# Side-chain preferences of a minibinder against the toxin RelE

The target was the addiction module toxin RelE from Betaproteobacteria: MAQVIYAAEALADLERLGEFLLEQAPESAAAVVARVTDAIEILVDHPLIGRRVEGELRELVILRGALGYLALYHFDPVRDIVRLLRIRHQREVGYRD

The starting design was an 85-residue minibinder: MSEGEKKELDRIMEKEYSKEFKKLLKKLKKLAKELGTEAGAKVVEASERIYANAPNARVAIALVRFVRVFIRIFKKAVKIKKARQ

Modelled complex:
């Protein structure tokens, strides 16, 4: 079982996601954020489930459609650690610094 | 800054943000119960796990900010639920 560690930048991405949902989809905001956090916890048991995108970085698809999100992470198989790096809405161009 | 001074600063920041996190978590738990959905309970559980696994103060600070947004989200969800009753 892998340990999932959130980078500060990933938590800031989640904060921004929550603010976006409050503004654009307030009735579903709680459910969407819960779905995002649940999907990330899947990486505890299945750290290789995300698509490889560059080097050892992987990308997990969370929800599809208008409220779809992507999580960028790294899995260290020696330490059994998933480092969650960034989270973005699927409509965003890249990840923010 | 010496290594000892860095450790002391980190300890002070962790203590301050631990108090703030506990306060916000209590409020979040109350709102999640009032909302009465599994989504609320799951966000509370995730917040506790992220804090337990936080590697440094920067992550703890980011988590506190994130929890504050969730409190706003859950307040809104409760308000919407009551308006529909």
């Amino acid at each position: 079982m892998a340990q999932v560690i959130y980078a500060a930048e990933a938590l800031a991405d989640l904060e921004r996601l929550g603010e976006f949902l409050l503004e654009q989809a307030p009735e579903s905001a709680a459910a969407v954020v819960a779905r995002v956090t649940d999907a990330i916890e899947i990486l505890v048991d299945h750290p290789l489930i995300g698509r490889r995108v560059e080097g050892e970085l992987r990308e997990l698809v969370i929800l599809r459609g208008a409220l779809g999100y992507l999580a960028l992470y790294h899995f260290d198989p020696v330490r059994d650690i998933v480092r969650l790096l960034r989270i973005r809405h699927q409509r965003e161009v890249g990840y923010r610094d | 800054m010496s290594e000892g001074e860095k450790k002391e600063l980190d300890r002070i920041m962790e203590k301050e943000y631990s108090k703030e996190f506990k306060k916000l978590l209590k409020k979040l738990k109350k709102l999640a119960k009032e909302l009465g959905t599994e989504a609320g309970a799951k966000v509370v559980e995730a917040s506790e796990r992220i804090y337990a696994n936080a590697p440094n103060a920067r992550v703890a600070i980011a988590l506190v900010r994130f929890v504050r947004v969730f409190i706003r989200i859950f307040k809104k969800a409760v308000k919407i639920k009551k308006a529909r009753q």

The site comprised the target's N-terminal strand and the helical surface from Ala8 to Glu41. There the target offered leucines, valines and small alanines, bordered by acidic side chains, and the binder met them with its second and third helices. All structures and outcomes were computed rather than measured, with the effect of each sequence change judged from a predicted interface. Each design was compared with the best one so far, called the working design. Residues belong to the binder unless assigned to the target.

## 1. Positions 14 and 43

With methionine in place of Glu14 and leucine in place of Val43, the first design was expected to be a stronger binder than the start. Val43 had made no steady contact, whereas the longer leucine reached target Ala30, Val33 and Ala34. Position 14 stayed off the interface. Elsewhere, Arg58 gained a salt bridge to target Glu9, and Phe66 met target Val33. Better nonpolar packing was a plausible cause, although neither mutation was tested alone. Both were carried forward.

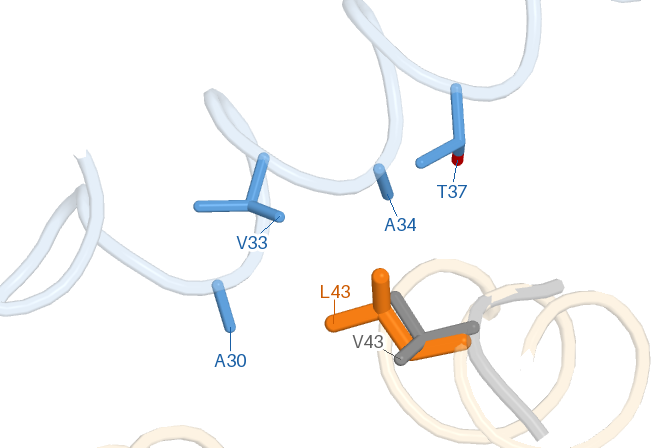
Leucine (orange) in place of Val43 (gray), with target Ala30, Val33, Ala34 and Thr37 in blue. Here and below, any dashes link polar atoms that lie close in one sampled model; a bond that most other predictions lack is treated as absent in the text.

## 2. Positions 70 and 80

Aspartate in place of Phe70, with phenylalanine in place of Ile80, gave a design expected to be a far weaker binder. Phe70 had rested on target Val33, and Ile80 on target Pro26 and Glu27, but the variant could not be placed reliably. The cost of burying a carboxylate beside a valine may have contributed. Neither mutation was kept.

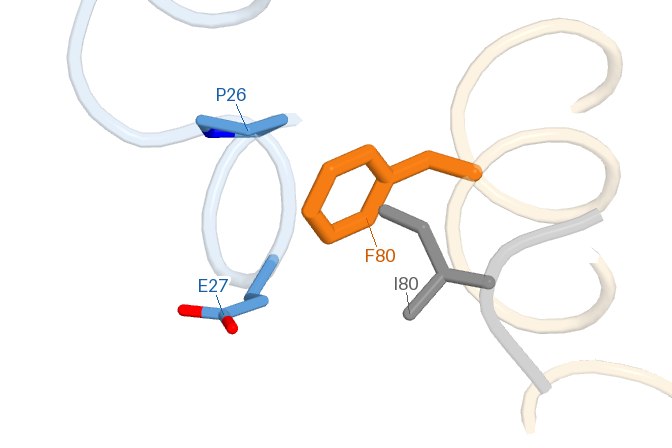
Phenylalanine in place of Ile80, with target Pro26 and Glu27.

## 3. Positions 63 and 66

A weaker binder was expected from methionine in place of Leu63 and tyrosine in place of Phe66. Phe66 had lain against target Leu14, Glu15 and Val33. In a shifted pose, the tyrosine instead met target Tyr6, Leu11 and Thr37, hydrogen bonding to the last. Position 63 lost its slight contact with target Leu11, and Leu43 left target Ala30 and Val33. Accommodating the hydroxyl may have cost more packing than it repaid, and the working design stood.

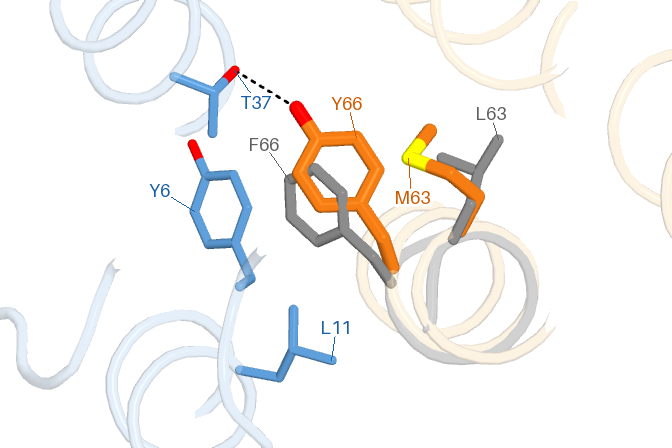
Tyrosine in place of Phe66 and methionine in place of Leu63, with target Tyr6, Leu11 and Thr37 and the old binder superposed on the new pose.

## 4. Positions 61 and 65

The design with arginine in place of Ile61 and asparagine in place of Arg65 was expected to be a stronger binder. Arg65 had formed a salt bridge with target Glu15, which asparagine only grazed, and neither residue at 61 engaged the target steadily. Leu63 settled against target Leu11, but the contacts otherwise left the gain unexplained. Both mutations entered the working design.

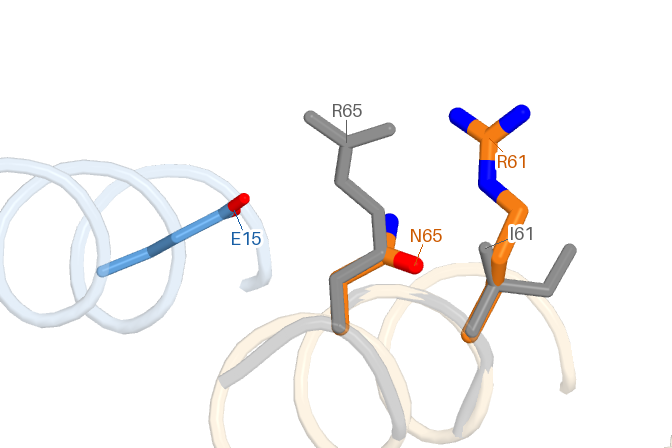
Asparagine in place of Arg65 and arginine in place of Ile61, with target Glu15.

## 5. Positions 50 and 76

Threonine in place of Ile50 and arginine in place of Lys76 were expected to make a weaker binder. Isoleucine had covered target Tyr6 and Leu11, which the smaller, more polar threonine scarcely reached. Arg76 kept the lysine's contact with target Pro26 but not with target Leu22, while Ala39 and Leu43 also lost packing. Thinner hydrophobic coverage was the likely cost, and the pair was set aside.

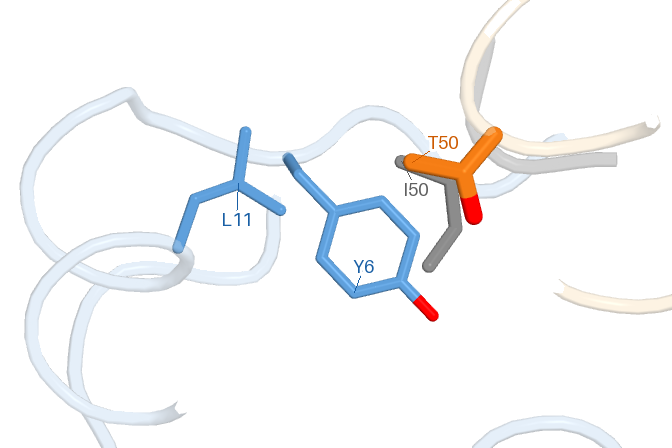
Threonine in place of Ile50, with target Tyr6 and Leu11.

## 6. Positions 58 and 62

With leucine in place of Arg58 and tyrosine in place of Ala62, the binder was expected to be far weaker. Leucine still touched target Ala8 but could not keep the salt bridge to target Glu9. Tyrosine added target Ala12 to the alanine's contacts with target Ala8 and Leu11, while Val59 lost target Ala8. Either the missing charge or crowding by the ring could have been responsible. Both mutations were dropped.

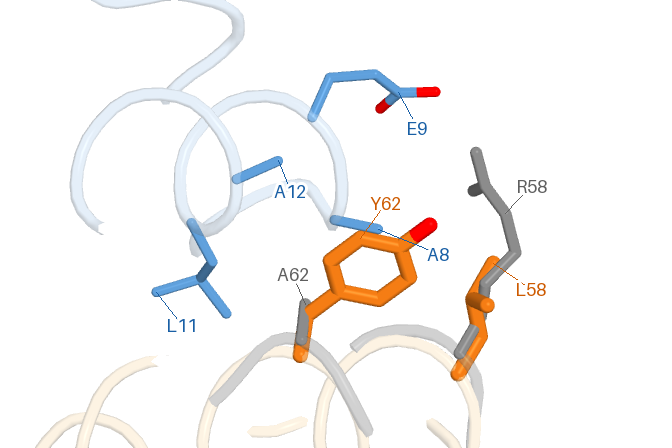
Tyrosine in place of Ala62 and leucine in place of Arg58, with target Ala8, Glu9, Leu11 and Ala12.

## 7. Positions 72 and 84

Valine in place of Arg72 and aspartate in place of Arg84 yielded what was expected to be a much weaker binder. The arginines had paired with target Glu19 and Glu27, respectively, and Arg72 had also leaned on target Leu22. No dependable pose emerged, perhaps because removing two positive charges and adding a negative one suited this acidic surface poorly. The working design was retained.

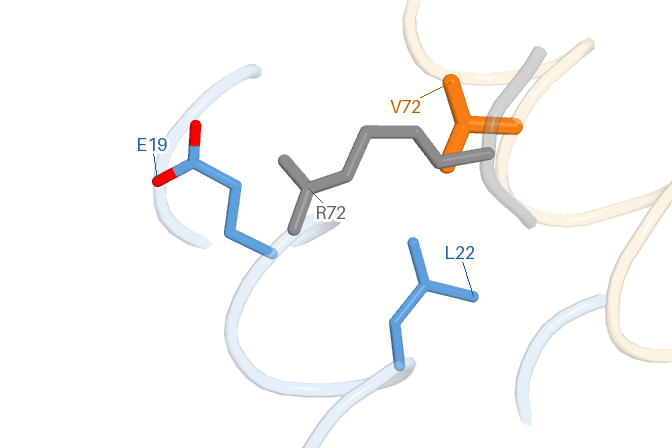
Valine in place of Arg72, with target Glu19 and Leu22.

## 8. Positions 32 and 65

A design carrying valine in place of Ala32 and arginine in place of Asn65 was expected to be a weaker binder. Arginine restored the salt bridge to target Glu15, but packing was lost between Ala39 and target Ala30 and Ala31, and between Lys42 and target Asp38. Position 32 had no steady target contact in either form, though valine might have disturbed the binder's own fold. Ala32 and Asn65 stayed.

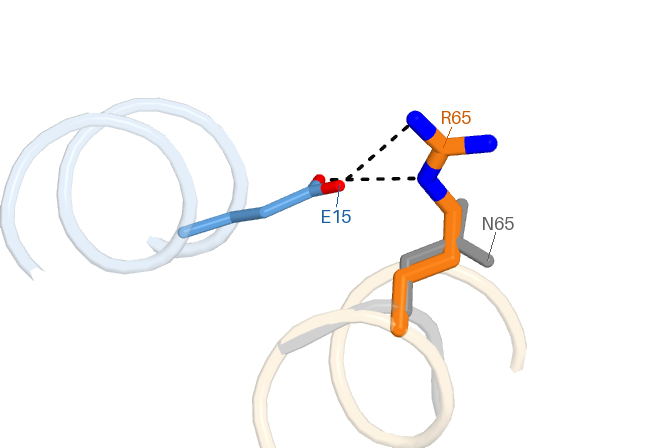
Arginine in place of Asn65, with target Glu15.

## 9. Positions 53 and 72

Leucine in place of both Asn53 and Arg72 was expected to give a far weaker binder. Asn53 had hydrogen bonded to the backbone of target Val4, and Arg72 had paired with target Glu19 while lying on target Leu22. A leucine side chain could supply neither polar interaction, which may explain why the variant's placement was uncertain. It was not carried forward.

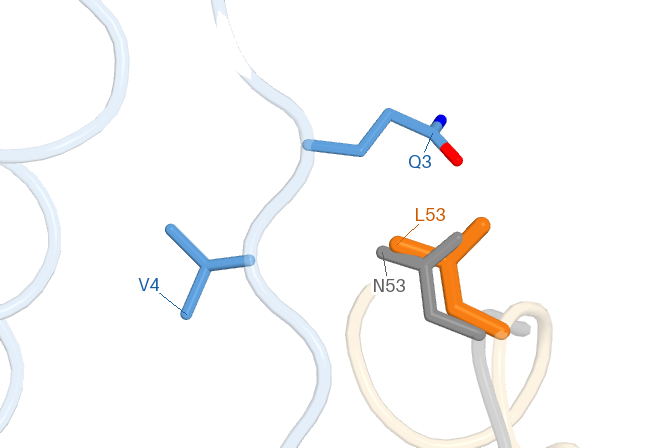
Leucine in place of Asn53, with target Gln3 and Val4 and the variant superposed on the earlier design's pose.

## 10. Positions 42 and 80

With tryptophan in place of Lys42 and tyrosine in place of Ile80, the expectation was a weaker binder. Tryptophan lay across target Asp38 and Glu41 but gave up the lysine's salt bridge to the aspartate. Tyrosine, like isoleucine, met target Pro26 and Glu27, and Ala39 lost target Ala30. Aromatic bulk was perhaps a poor substitute for charge beside two carboxylates. The working design was unchanged.

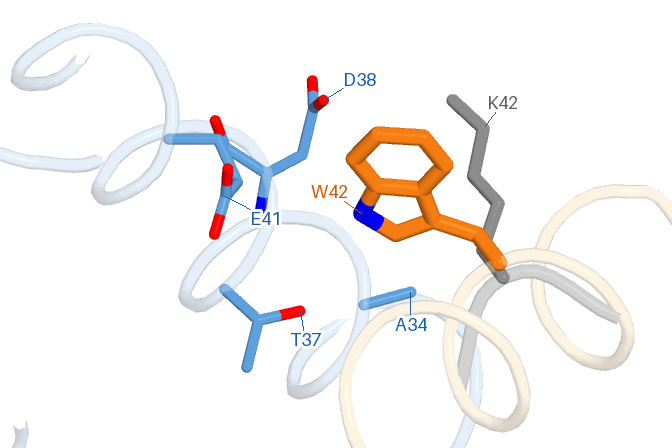
Tryptophan in place of Lys42, with target Ala34, Thr37, Asp38 and Glu41.

## 11. Positions 72 and 84

A much weaker binder was expected with aspartate in place of Arg72 and lysine in place of Arg84. Lysine preserved the salt bridge to target Glu27, whereas aspartate lost the one to target Glu19 and hardly reached target Leu22. Lys42, Leu63 and Phe66 also lost packing. Charge reversal at 72 was the likelier cause, though it was not isolated, and neither mutation was adopted.

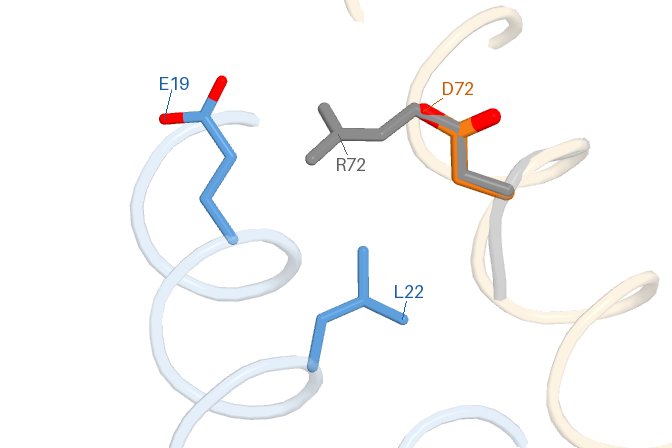
Aspartate in place of Arg72, with target Glu19 and Leu22.

## 12. Positions 39 and 80

Methionine in place of Ala39, together with histidine in place of Ile80, was expected to produce a weaker binder. Methionine extended the alanine's contacts from target Ala30 and Ala31 to target Ala34, but Leu43 exchanged target Ala30 and Val33 for target Thr37, suggesting competition for space. Histidine kept target Glu27 and lost target Pro26. This design was set aside.

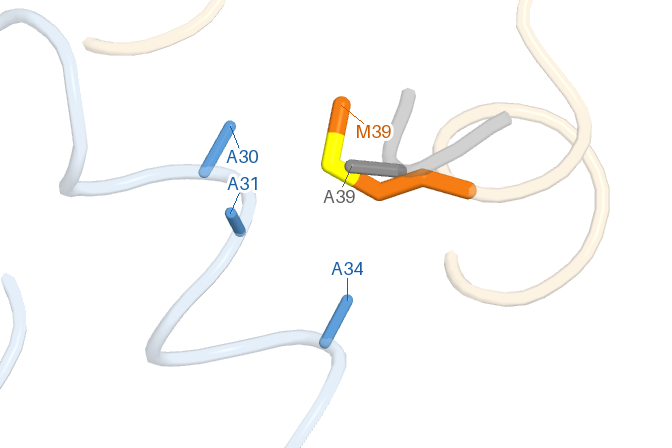
Methionine in place of Ala39, with target Ala30, Ala31 and Ala34.

## 13. Positions 43 and 72

The design with phenylalanine in place of Leu43 and glycine in place of Arg72 was expected to be a far weaker binder. Leucine had fitted against target Ala30, Val33 and Ala34, whereas the ring merely brushed target Thr37. Glycine lost the salt bridge to target Glu19 and most contact with target Leu22, and may have loosened the third helix. With contacts reduced on both helices, the pair was discarded.

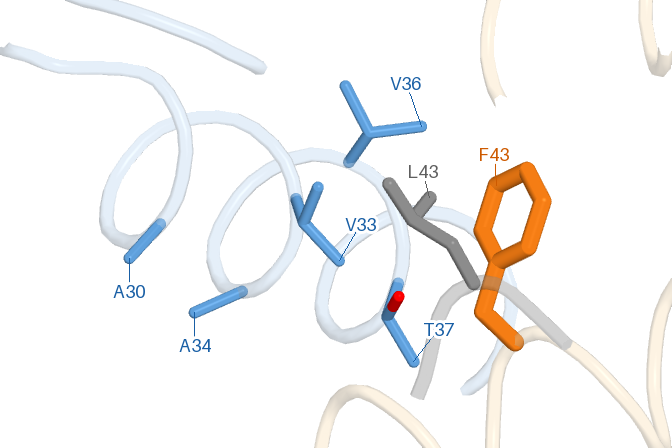
Phenylalanine in place of Leu43, with target Ala30, Val33, Ala34, Val36 and Thr37.

## 14. Positions 66 and 73

Isoleucine in place of Phe66 and valine in place of Ile73 were expected to leave a much weaker binder. Position 66 kept target Leu14 and Glu15 but lost target Val33. Position 73 kept target Leu22, Ala29 and Ala30 but lost target Gly18. Ala39 and Leu43 lost packing too. Both replacements were hydrophobic but smaller, suggesting that reach mattered here. The larger residues were retained.

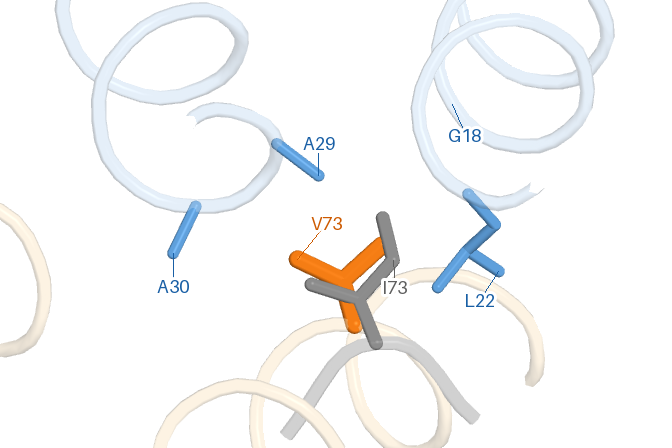
Valine in place of Ile73, with target Gly18, Leu22, Ala29 and Ala30.

## 15. Positions 58 and 69

With valine in place of Arg58 and arginine in place of Val69, a far weaker binder was expected. Val58 lost the salt bridge to target Glu9 and only skimmed target Ala8. Arg69 paired with target Glu15 and Glu19 but abandoned the valine's fit against target Gly18, and packing along the second helix receded. The new salt bridges apparently did not offset these losses, and the working design stood.

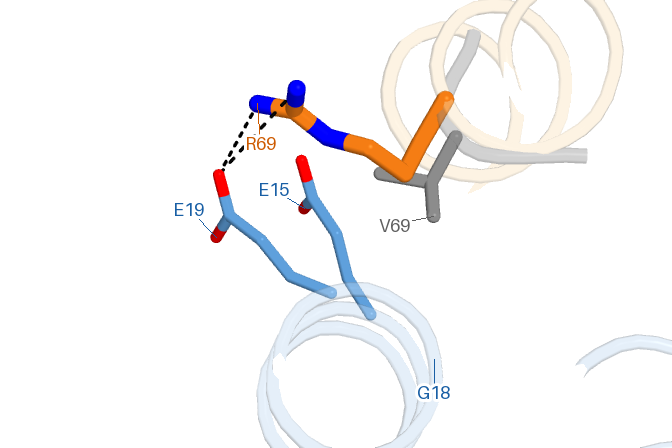
Arginine in place of Val69, with target Glu15, Gly18 and Glu19.

## 16. Positions 42 and 84

Leucine in place of Lys42 and asparagine in place of Arg84 made a design expected to be a weaker binder. The salt bridges to target Asp38 and Glu27 both disappeared. Leucine lightly touched target Ala34 and Asp38, and asparagine found no lasting partner. Poorer charge complementarity was a reasonable explanation, and neither mutation was kept.

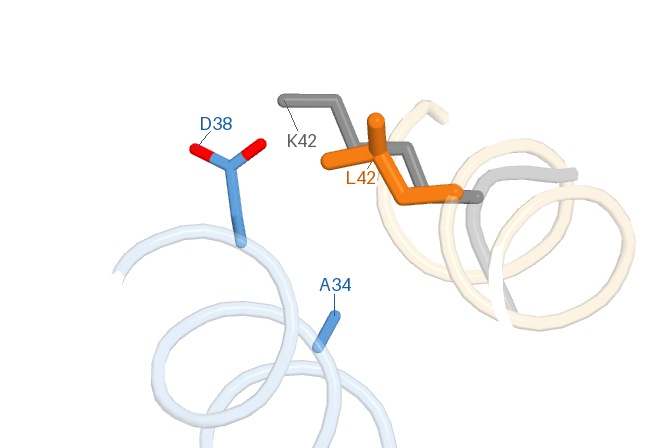
Leucine in place of Lys42, with target Ala34 and Asp38.

## 17. Positions 70 and 74

Leucine in place of Phe70 and valine in place of Phe74 were expected to give a stronger binder. The rings had rested on target Val33 and Ala30, respectively. Leu70 only grazed target Val33, Val74 made no steady contact, and Phe66 lost target Glu15. The contacts did not explain the improvement, although smaller side chains may have eased crowding. Both mutations joined the working design.

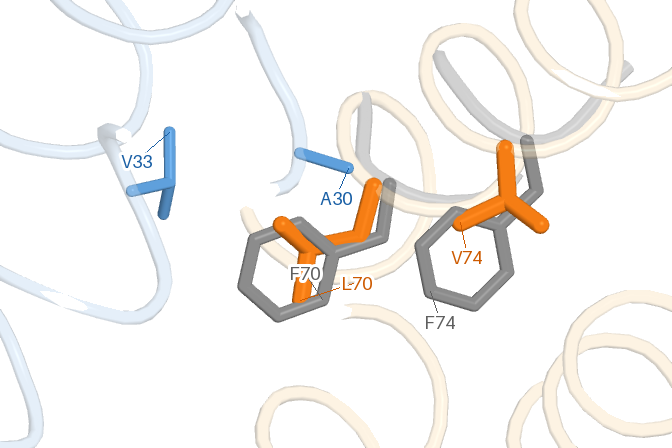
Leucine in place of Phe70 and valine in place of Phe74, with target Ala30 and Val33.

## 18. Positions 49 and 66

With histidine in place of Arg49 and glutamate in place of Phe66, the design was expected to be a far weaker binder. Arg49 had formed a salt bridge with target Glu41, and Phe66 had covered target Leu14 and Val33. The variant had no reliable placement, plausibly because it removed a favorable charge and put another on a hydrophobic patch. It was rejected.

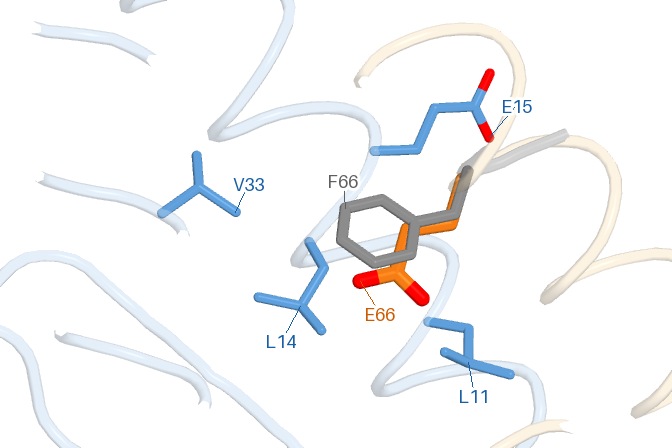
Glutamate in place of Phe66, with target Leu11, Leu14, Glu15 and Val33 and the variant superposed on the earlier design's pose.

## The best design and the preferences of the site

Design 17 ranked highest, had a confidently predicted interface and was expected to be a far stronger binder than the start. It carried Met14, Leu43, Arg61, Asn65, Leu70 and Val74 in this sequence: MSEGEKKELDRIMMKEYSKEFKKLLKKLKKLAKELGTEAGAKLVEASERIYANAPNARVARALVNFVRVLIRIVKKAVKIKKARQ

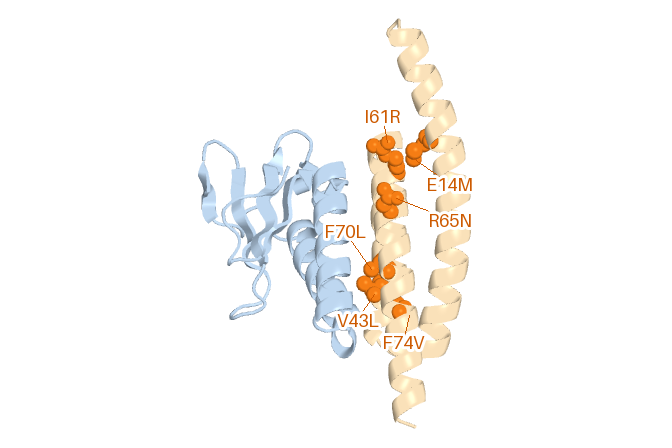
The final complex, with the target in pale blue, the binder in pale orange and side chains differing from the start as orange spheres.

The predictions favored a closely fitted hydrophobic center: Leu43 on target Ala30, Val33 and Ala34, Ile50 on target Tyr6 and Leu11, Phe66 on target Leu14 and Val33, and Ile73 spanning target Gly18, Leu22, Ala29 and Ala30. The best design kept small residues at 39, 62 and 69, and aliphatic ones at 70 and 74. Because mutations came in pairs, each positional preference remained an inference.

Around that center, the predictions favored Asn53 against the target's strand and positive side chains at 42, 49 and 58, opposite target Asp38, Glu41 and Glu9. Every design replacing Arg72 or Arg84 also fared worse, although their salt bridges were absent from the final model. At 65, the better designs carried neutral asparagine. The predictions argued against acidic residues in the center or at 72, against bulk where small residues already fitted, and against new polar contacts bought at the expense of packing across the two helices.